Scientist: The target is the DUF4382 domain-containing protein from Flavipsychrobacter stenotrophus: MTLFIWSSCTKAEKNVTEQPTNELLTTVQLKAVNTQDPTDTPSAKWVSIPGGSLDTSNAVLYLKNSAVYDLSVIFLDESKTPASDITADIRARGNYHLVCFGISGALSLGIVPTDHDTNSPSLPIGLRNRVTTNLIGTGNLEVTLHHQPNVKNGDCAPGSIDADVNFRVHVD

The starting nanobody, numbered sequentially, is: EVQLVESGGGLVQAGGSLRLSCVASGITISISAMAWYRQPPGNERDWVATIIGDIIDYADSVKGRFTVSRDNAKNTLYLQMNSLEPEDTATYYCWDANRYIWGQGTLVTVSS

Co-folded model of the target and the binder:
């Protein structure tokens, strides 16, 4: 028996005054600190502002070989002044987000997330990672931000992709 | 189909030793970045160790007590756990960083 309920016209209205969000994910930064040498603090920055400039000139990360880094992934809206920190919102909604890494070319890295969400059981988010280098080489590091409401299981496949950016990585 | 299957968990007294295995199928562990994680009851899933090529990195809490190795012919990752403490009680997971694949976990209980 199929019951057709007309009361679906009462779709949940939000109980607050809504303003259109104008936050744009324009910027992805990688900031790393060598765990064995805190003066070794490489960083990289990818920027694409709609209707403005694309700037990938600083989307290059230089790492030392045979080293271990603590890596932070940072998301910003730099179309605003001051820039809006999207990372904090992602972390606050960590139960729905996963940052994933794709490695290609002559690049070999061990990247493992070291943060966690508040699911039960908890799962990584990937905003904080431990990175181990083992071979000299150059390649591509793809960084993807996944939105996985109610389907997060630690795998990158579920959900949708909110950001997909590429960095050149040199391990010397 | 890609799978990671952990085994070797169990009940052990403090000060004891235990070896965990993670058997992989559908991937080749010798060319993957592999890791061990653990999740204590009611707590967060914590990173334990990473292996890539010949380089192994350990969390400070396990350095000197835990050893990672692999057997490429058996496509198996190992975690040798020595000098176990009650704080090592957790479900242990292996993880493939290249494919973002988790095993199902194996429970280790360390009694005092």

Colleague: All structures and binding effects here are computed predictions, not measurements.

Scientist: What does I55->K do? The binder's I55, in CDR2, rests against target T132 and N134.

Colleague: It is predicted to be severely damaging, leaving no reliable binding pose. Lysine may fit poorly here with the surrounding loop as it stands. The parent sequence is unchanged.

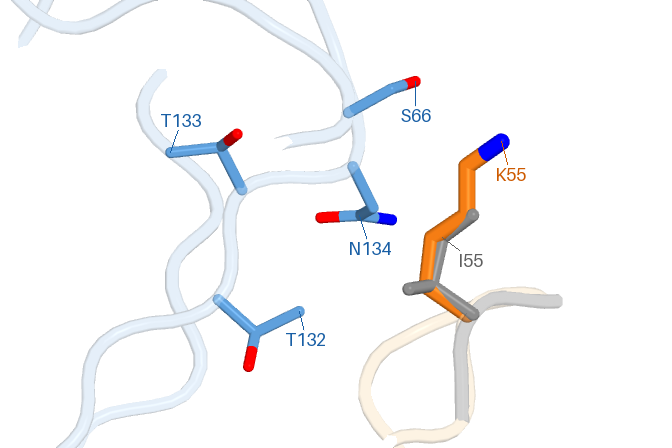
I55->K overlaid on the parent pose near S66, T132 and N134, with the old side chain gray, the new one orange and target residues blue. Each close-up shows one of several predicted models, with close polar atoms joined by dashes; the text counts only contacts that most of the models share.

Scientist: And I55->K + Y100->K? In CDR3, Y100 lies against target C100 and C156 and hydrogen-bonds to the backbone of F101.

Colleague: The pair is predicted to be very damaging, again without a credible pose. Since I55->K does that alone, we learn little about Y100.

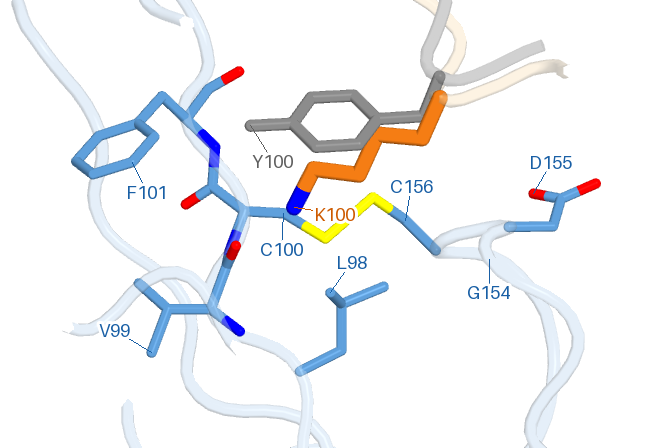
Y100->K overlaid on the parent pose near target C100, F101 and C156.

Scientist: What about G53->P + D57->R in CDR2? G53 grazes target N134, while D57 contacts V68 and forms a salt bridge with R130.

Colleague: This design is predicted to be highly damaging, and its placement is uncertain. Arginine would face the target's positive R130, and proline restricts the loop backbone, so either could be responsible.

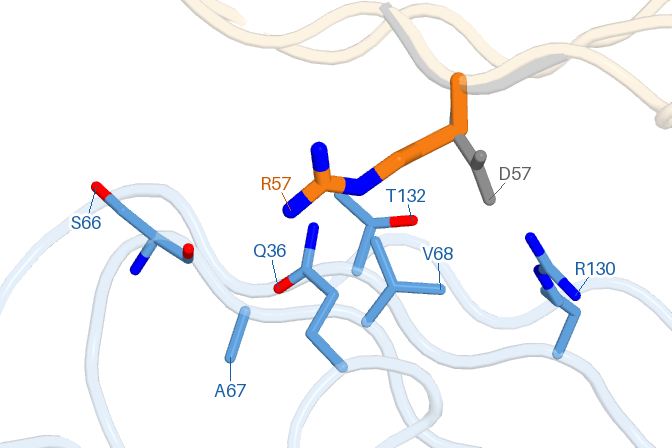
D57->R overlaid on the parent pose near target V68, R130 and T132.

Scientist: How does T50->S + D57->Q fare? T50 sits against target V112, and D57 pairs with R130.

Colleague: It is predicted to be strongly damaging, with no dependable pose. Glutamine lacks the charge for a salt bridge and serine loses a methyl group beside V112; both may contribute.

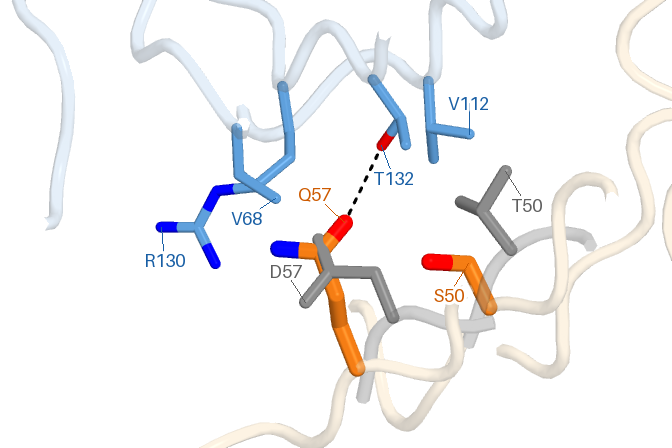
T50->S + D57->Q with target V68, V112 and R130.

Scientist: In CDR1, A33 only brushes target L109 and G110. What happens with A33->F?

Colleague: The mutation is predicted to be severely damaging. No convincing complex emerges, perhaps because a ring cannot fit so close to the target's backbone.

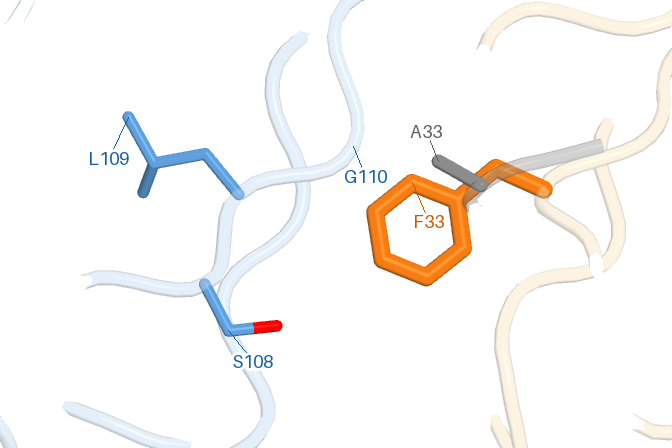
A33->F with target S108, L109 and G110.

Scientist: And I52->F? This CDR2 isoleucine contacts target L109, G110, T132 and N134.

Colleague: That is predicted to be highly advantageous, and it becomes the parent sequence. Phenylalanine keeps those contacts and reaches target S108, probably because its broad ring covers this patch more fully. Elsewhere, binder A33 settles against G110, and binder A35 and Y37 against V112, although I55 loses N134.

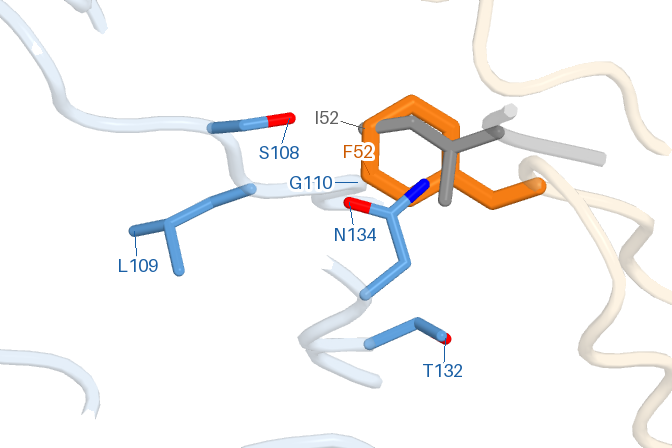
I52->F with target S108, L109, G110, T132 and N134.

Scientist: What of I55->K + I56->T? I55 now rests only on target T132, and I56 has no lasting target contact.

Colleague: The pair is predicted to be advantageous, so both mutations join F52 in the parent sequence. K55 touches target S66, T132 and N134, while T56 stays off the target. Binder A35, Y37 and T50 lose their packing against V112.

Lysine's long chain and polar tip plausibly suit these polar neighbours. Yet I55->K alone is damaging in the starting design, so its effect seems to depend on F52, T56 or both.

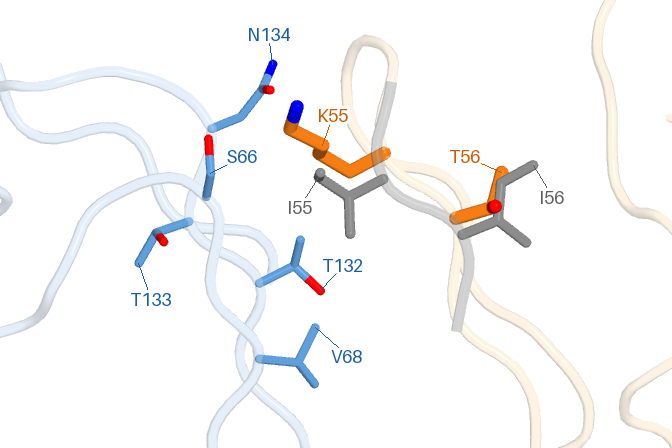
I55->K + I56->T with target S66, T132 and N134.

Scientist: What does A35->I do? This CDR1 alanine just skims target V112.

Colleague: It is predicted to be very damaging, and no trustworthy pose remains. A light contact need not mean spare room, and the branched side chain may crowd V112 or the binder's own residues.

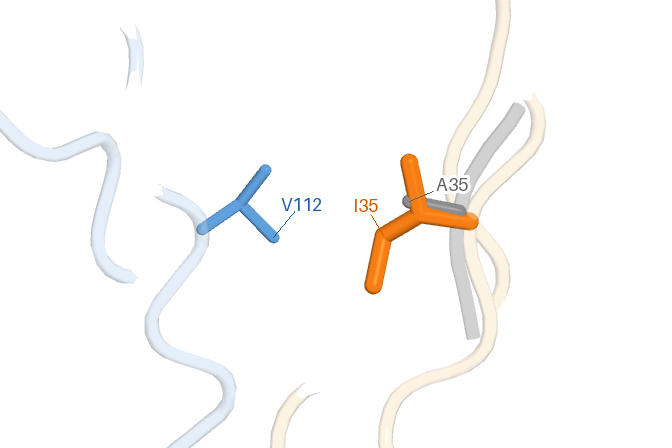
A35->I with target V112.

Scientist: And D54->R + A97->W? D54 in CDR2 grazes target N134, and A97 in CDR3 grazes I111.

Colleague: Together they are predicted to be severely damaging, with no reliable placement. Both add bulk and one reverses a charge, but their effects cannot be separated.

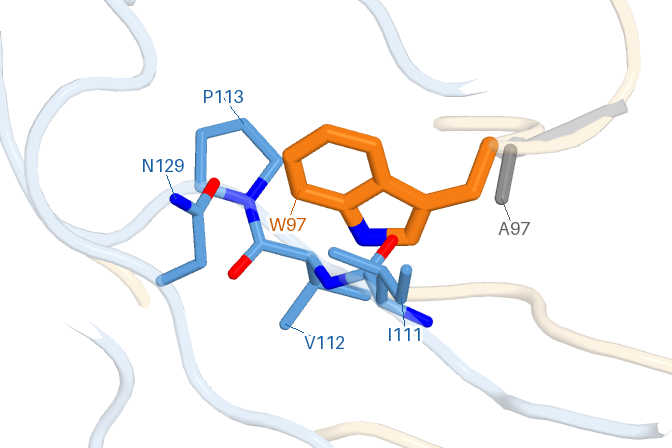
A97->W overlaid on the parent pose near target I111, V112 and P113.

Scientist: What about D57->E + Y100->Q? D57 contacts target V68 and pairs with R130, while Y100 meets C100, C156 and the F101 backbone.

Colleague: This design is predicted to be strongly damaging and gives no credible pose. Glutamate keeps the charge but may be too long, while glutamine gives up the ring that covers the cysteines. Either could explain it.

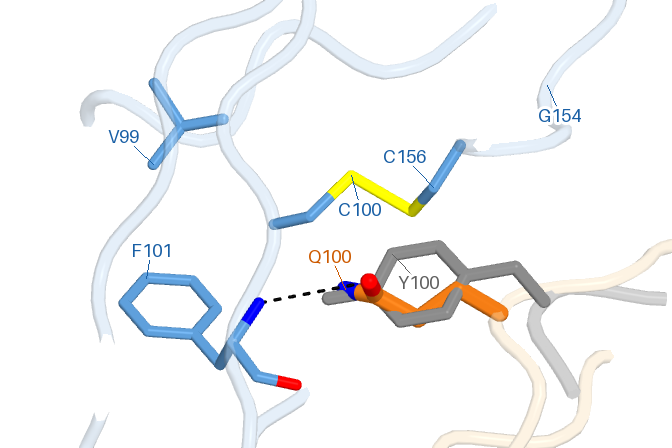
Y100->Q with target C100, F101 and C156.

Scientist: K55 lies against target S66, T132 and N134. How does K55->L compare?

Colleague: It is predicted to be highly damaging. Leucine keeps S66 and N134 but loses T132, even as binder A35, Y37 and T50 regain V112. In this background, the polar patch seems to prefer lysine's reach or charged tip to a shorter hydrophobic side chain.

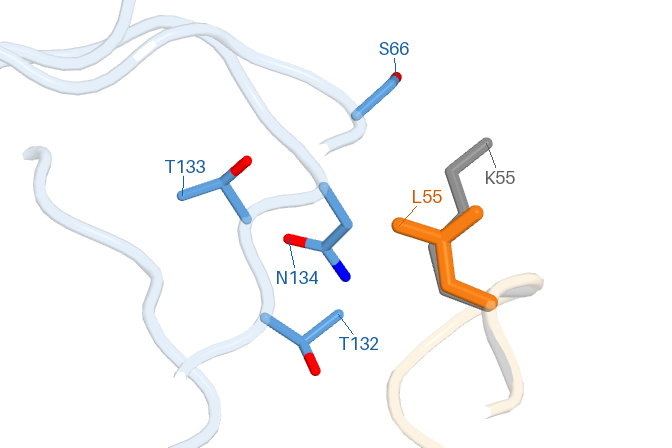
K55->L with target S66, T132 and N134.

Scientist: And A33->N, where the alanine now sits against target G110?

Colleague: The change is predicted to be very damaging. Asparagine keeps G110 and adds a hydrogen bond to the backbone of target I111, and binder W102 gains packing on G154. However, F52 loses T132 and K55 loses S66. The larger residue may shift CDR2, costing more than the new bond returns.

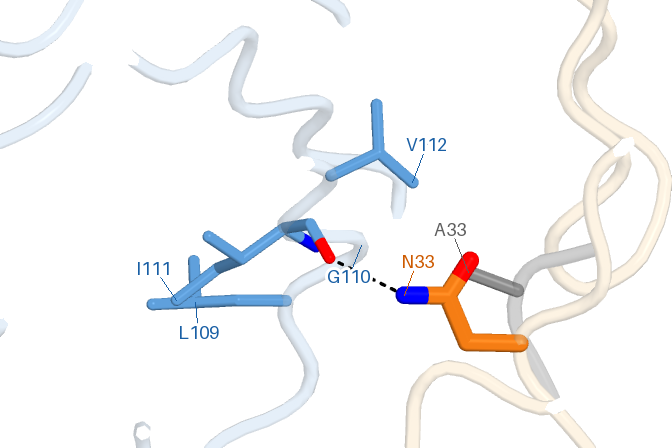
A33->N with target L109, G110 and I111.

Scientist: What does D57->L do, given the aspartate's contact with target V68 and salt bridge to R130?

Colleague: It is predicted to be severely damaging. Leucine still touches both residues but cannot form the salt bridge. Binder R45 gains P121 and T50 gains V112, while W47 loses V112. With only one mutation involved, this suggests that the charge pairing matters beyond simple packing.

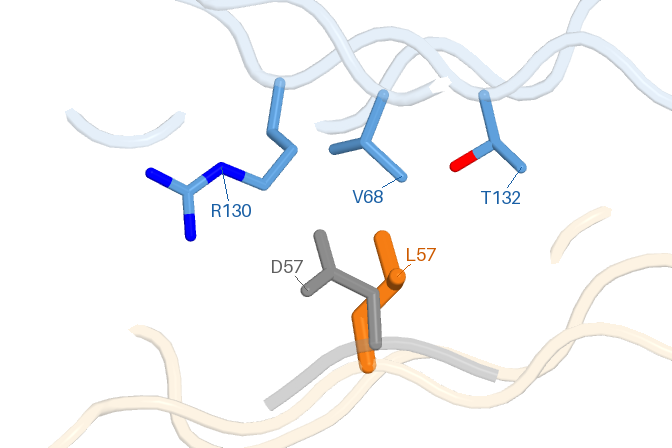
D57->L with target V68, R130 and T132.

Scientist: What about F52->V + Y100->V? F52 covers target S108 to G110, T132 and N134, and Y100 contacts C100, F101 and C156.

Colleague: The pair is predicted to be strongly damaging, with no dependable pose. Valine probably cannot span what the rings cover, though the loss cannot be assigned to either site.

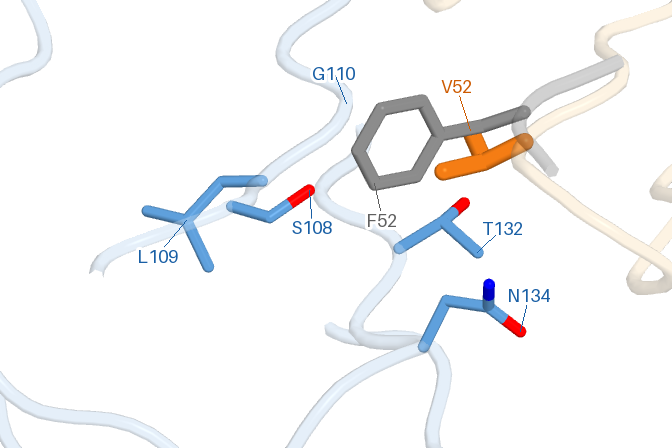
F52->V with target S108, L109, G110, T132 and N134.

Scientist: And F52->V + G53->W? F52 covers that same target patch, and G53 brushes N134.

Colleague: This is also predicted to be highly damaging, without a convincing complex. A ring one position along apparently cannot stand in for F52, and replacing glycine may itself strain the loop.

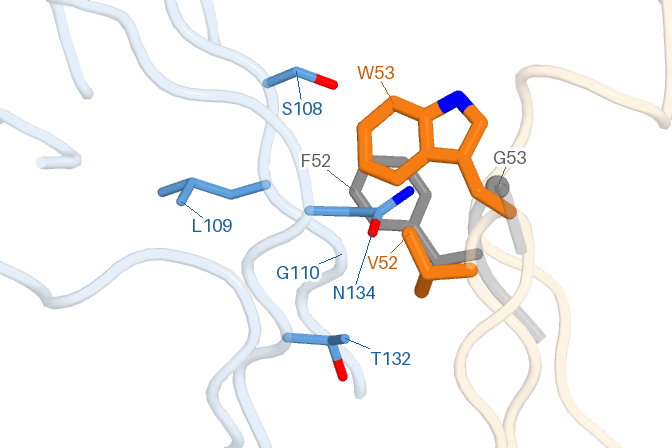
F52->V + G53->W with target S108, L109, G110, T132 and N134.

Scientist: How does G53->S + Y100->F fare? G53 skims target N134, while Y100 rests on the cysteines and hydrogen-bonds to the F101 backbone.

Colleague: Small as the changes are, they are predicted to be very damaging, and the pose becomes unreliable. Phenylalanine lacks the hydroxyl that probably makes that bond, and serine may disfavor a backbone shape that glycine allows. Neither is isolated here.

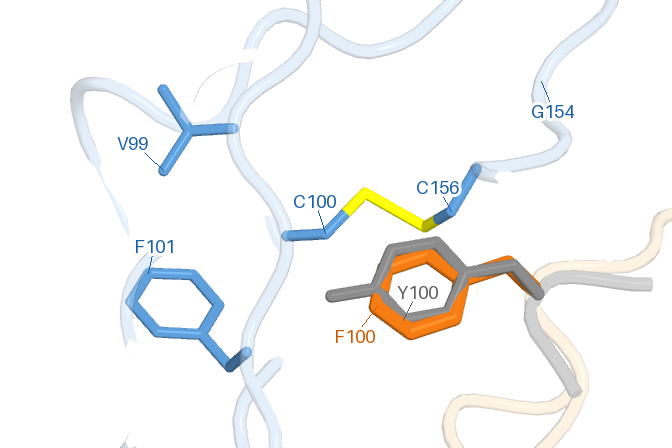
Y100->F with target C100, F101 and C156.

Scientist: What happens with A33->G + Y58->K? A33 contacts target G110, and Y58 in CDR2 only grazes R130.

Colleague: The design is predicted to be severely damaging. Neither new residue keeps a stable target contact. Glycine removes the methyl group against G110, and lysine puts a positive charge near R130, so both are plausible causes.

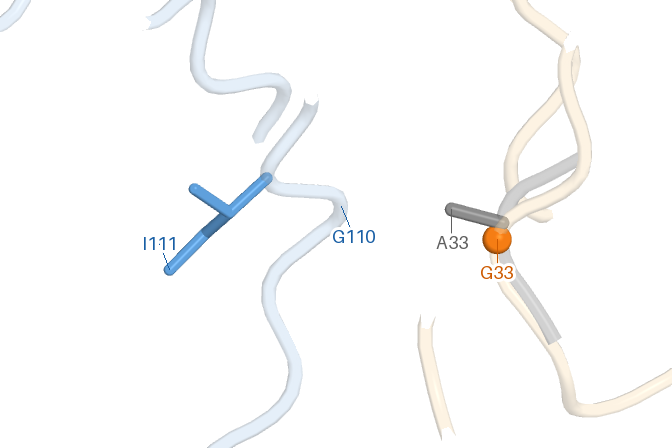
A33->G with target G110 and I111.

Scientist: Which design comes out best overall?

Colleague: The one carrying I52->F + I55->K + I56->T. It has a confidently modelled interface and is predicted to bind far better than the starting nanobody.

Its sequence is: EVQLVESGGGLVQAGGSLRLSCVASGITISISAMAWYRQPPGNERDWVATIFGDKTDYADSVKGRFTVSRDNAKNTLYLQMNSLEPEDTATYYCWDANRYIWGQGTLVTVSS

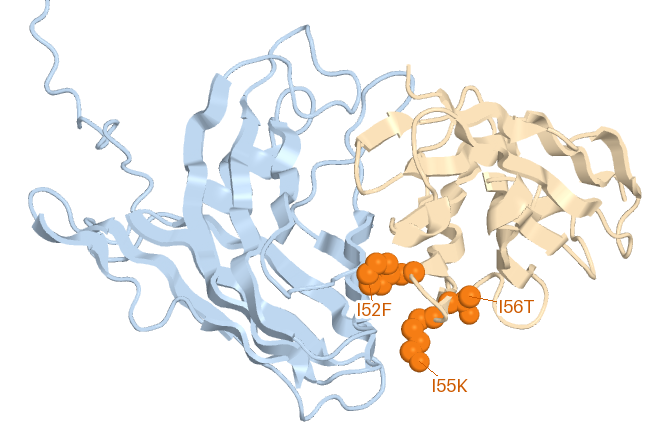
The whole final complex, with the target pale blue, the binder pale orange and side chains that differ from the start as orange spheres.

Scientist: So what does this target want from a binder?

Colleague: The predictions favor an aromatic ring at binder position 52, spread over target S108 to G110, T132 and N134, and aspartate at 57 to pair with R130. Alongside F52 and T56, they favor lysine over leucine at 55, against the target's polar S66, T132 and N134. Alanine suits 33 and 35, where space appears tight. G53 and Y100 look worth keeping, the tyrosine for its ring against the target's cysteines and its bond to F101, although neither is changed alone.

The rest of the modelled interface is never varied. Binder W47 and W95 lie against target V112, W102 against P124 and E44 against H116, while Y37 and R45 hydrogen-bond to P113 and S122.

The predictions argue against adding bulk at 33 or 35, removing the negative charge facing R130, and accepting a new hydrogen bond at the expense of existing CDR2 contacts.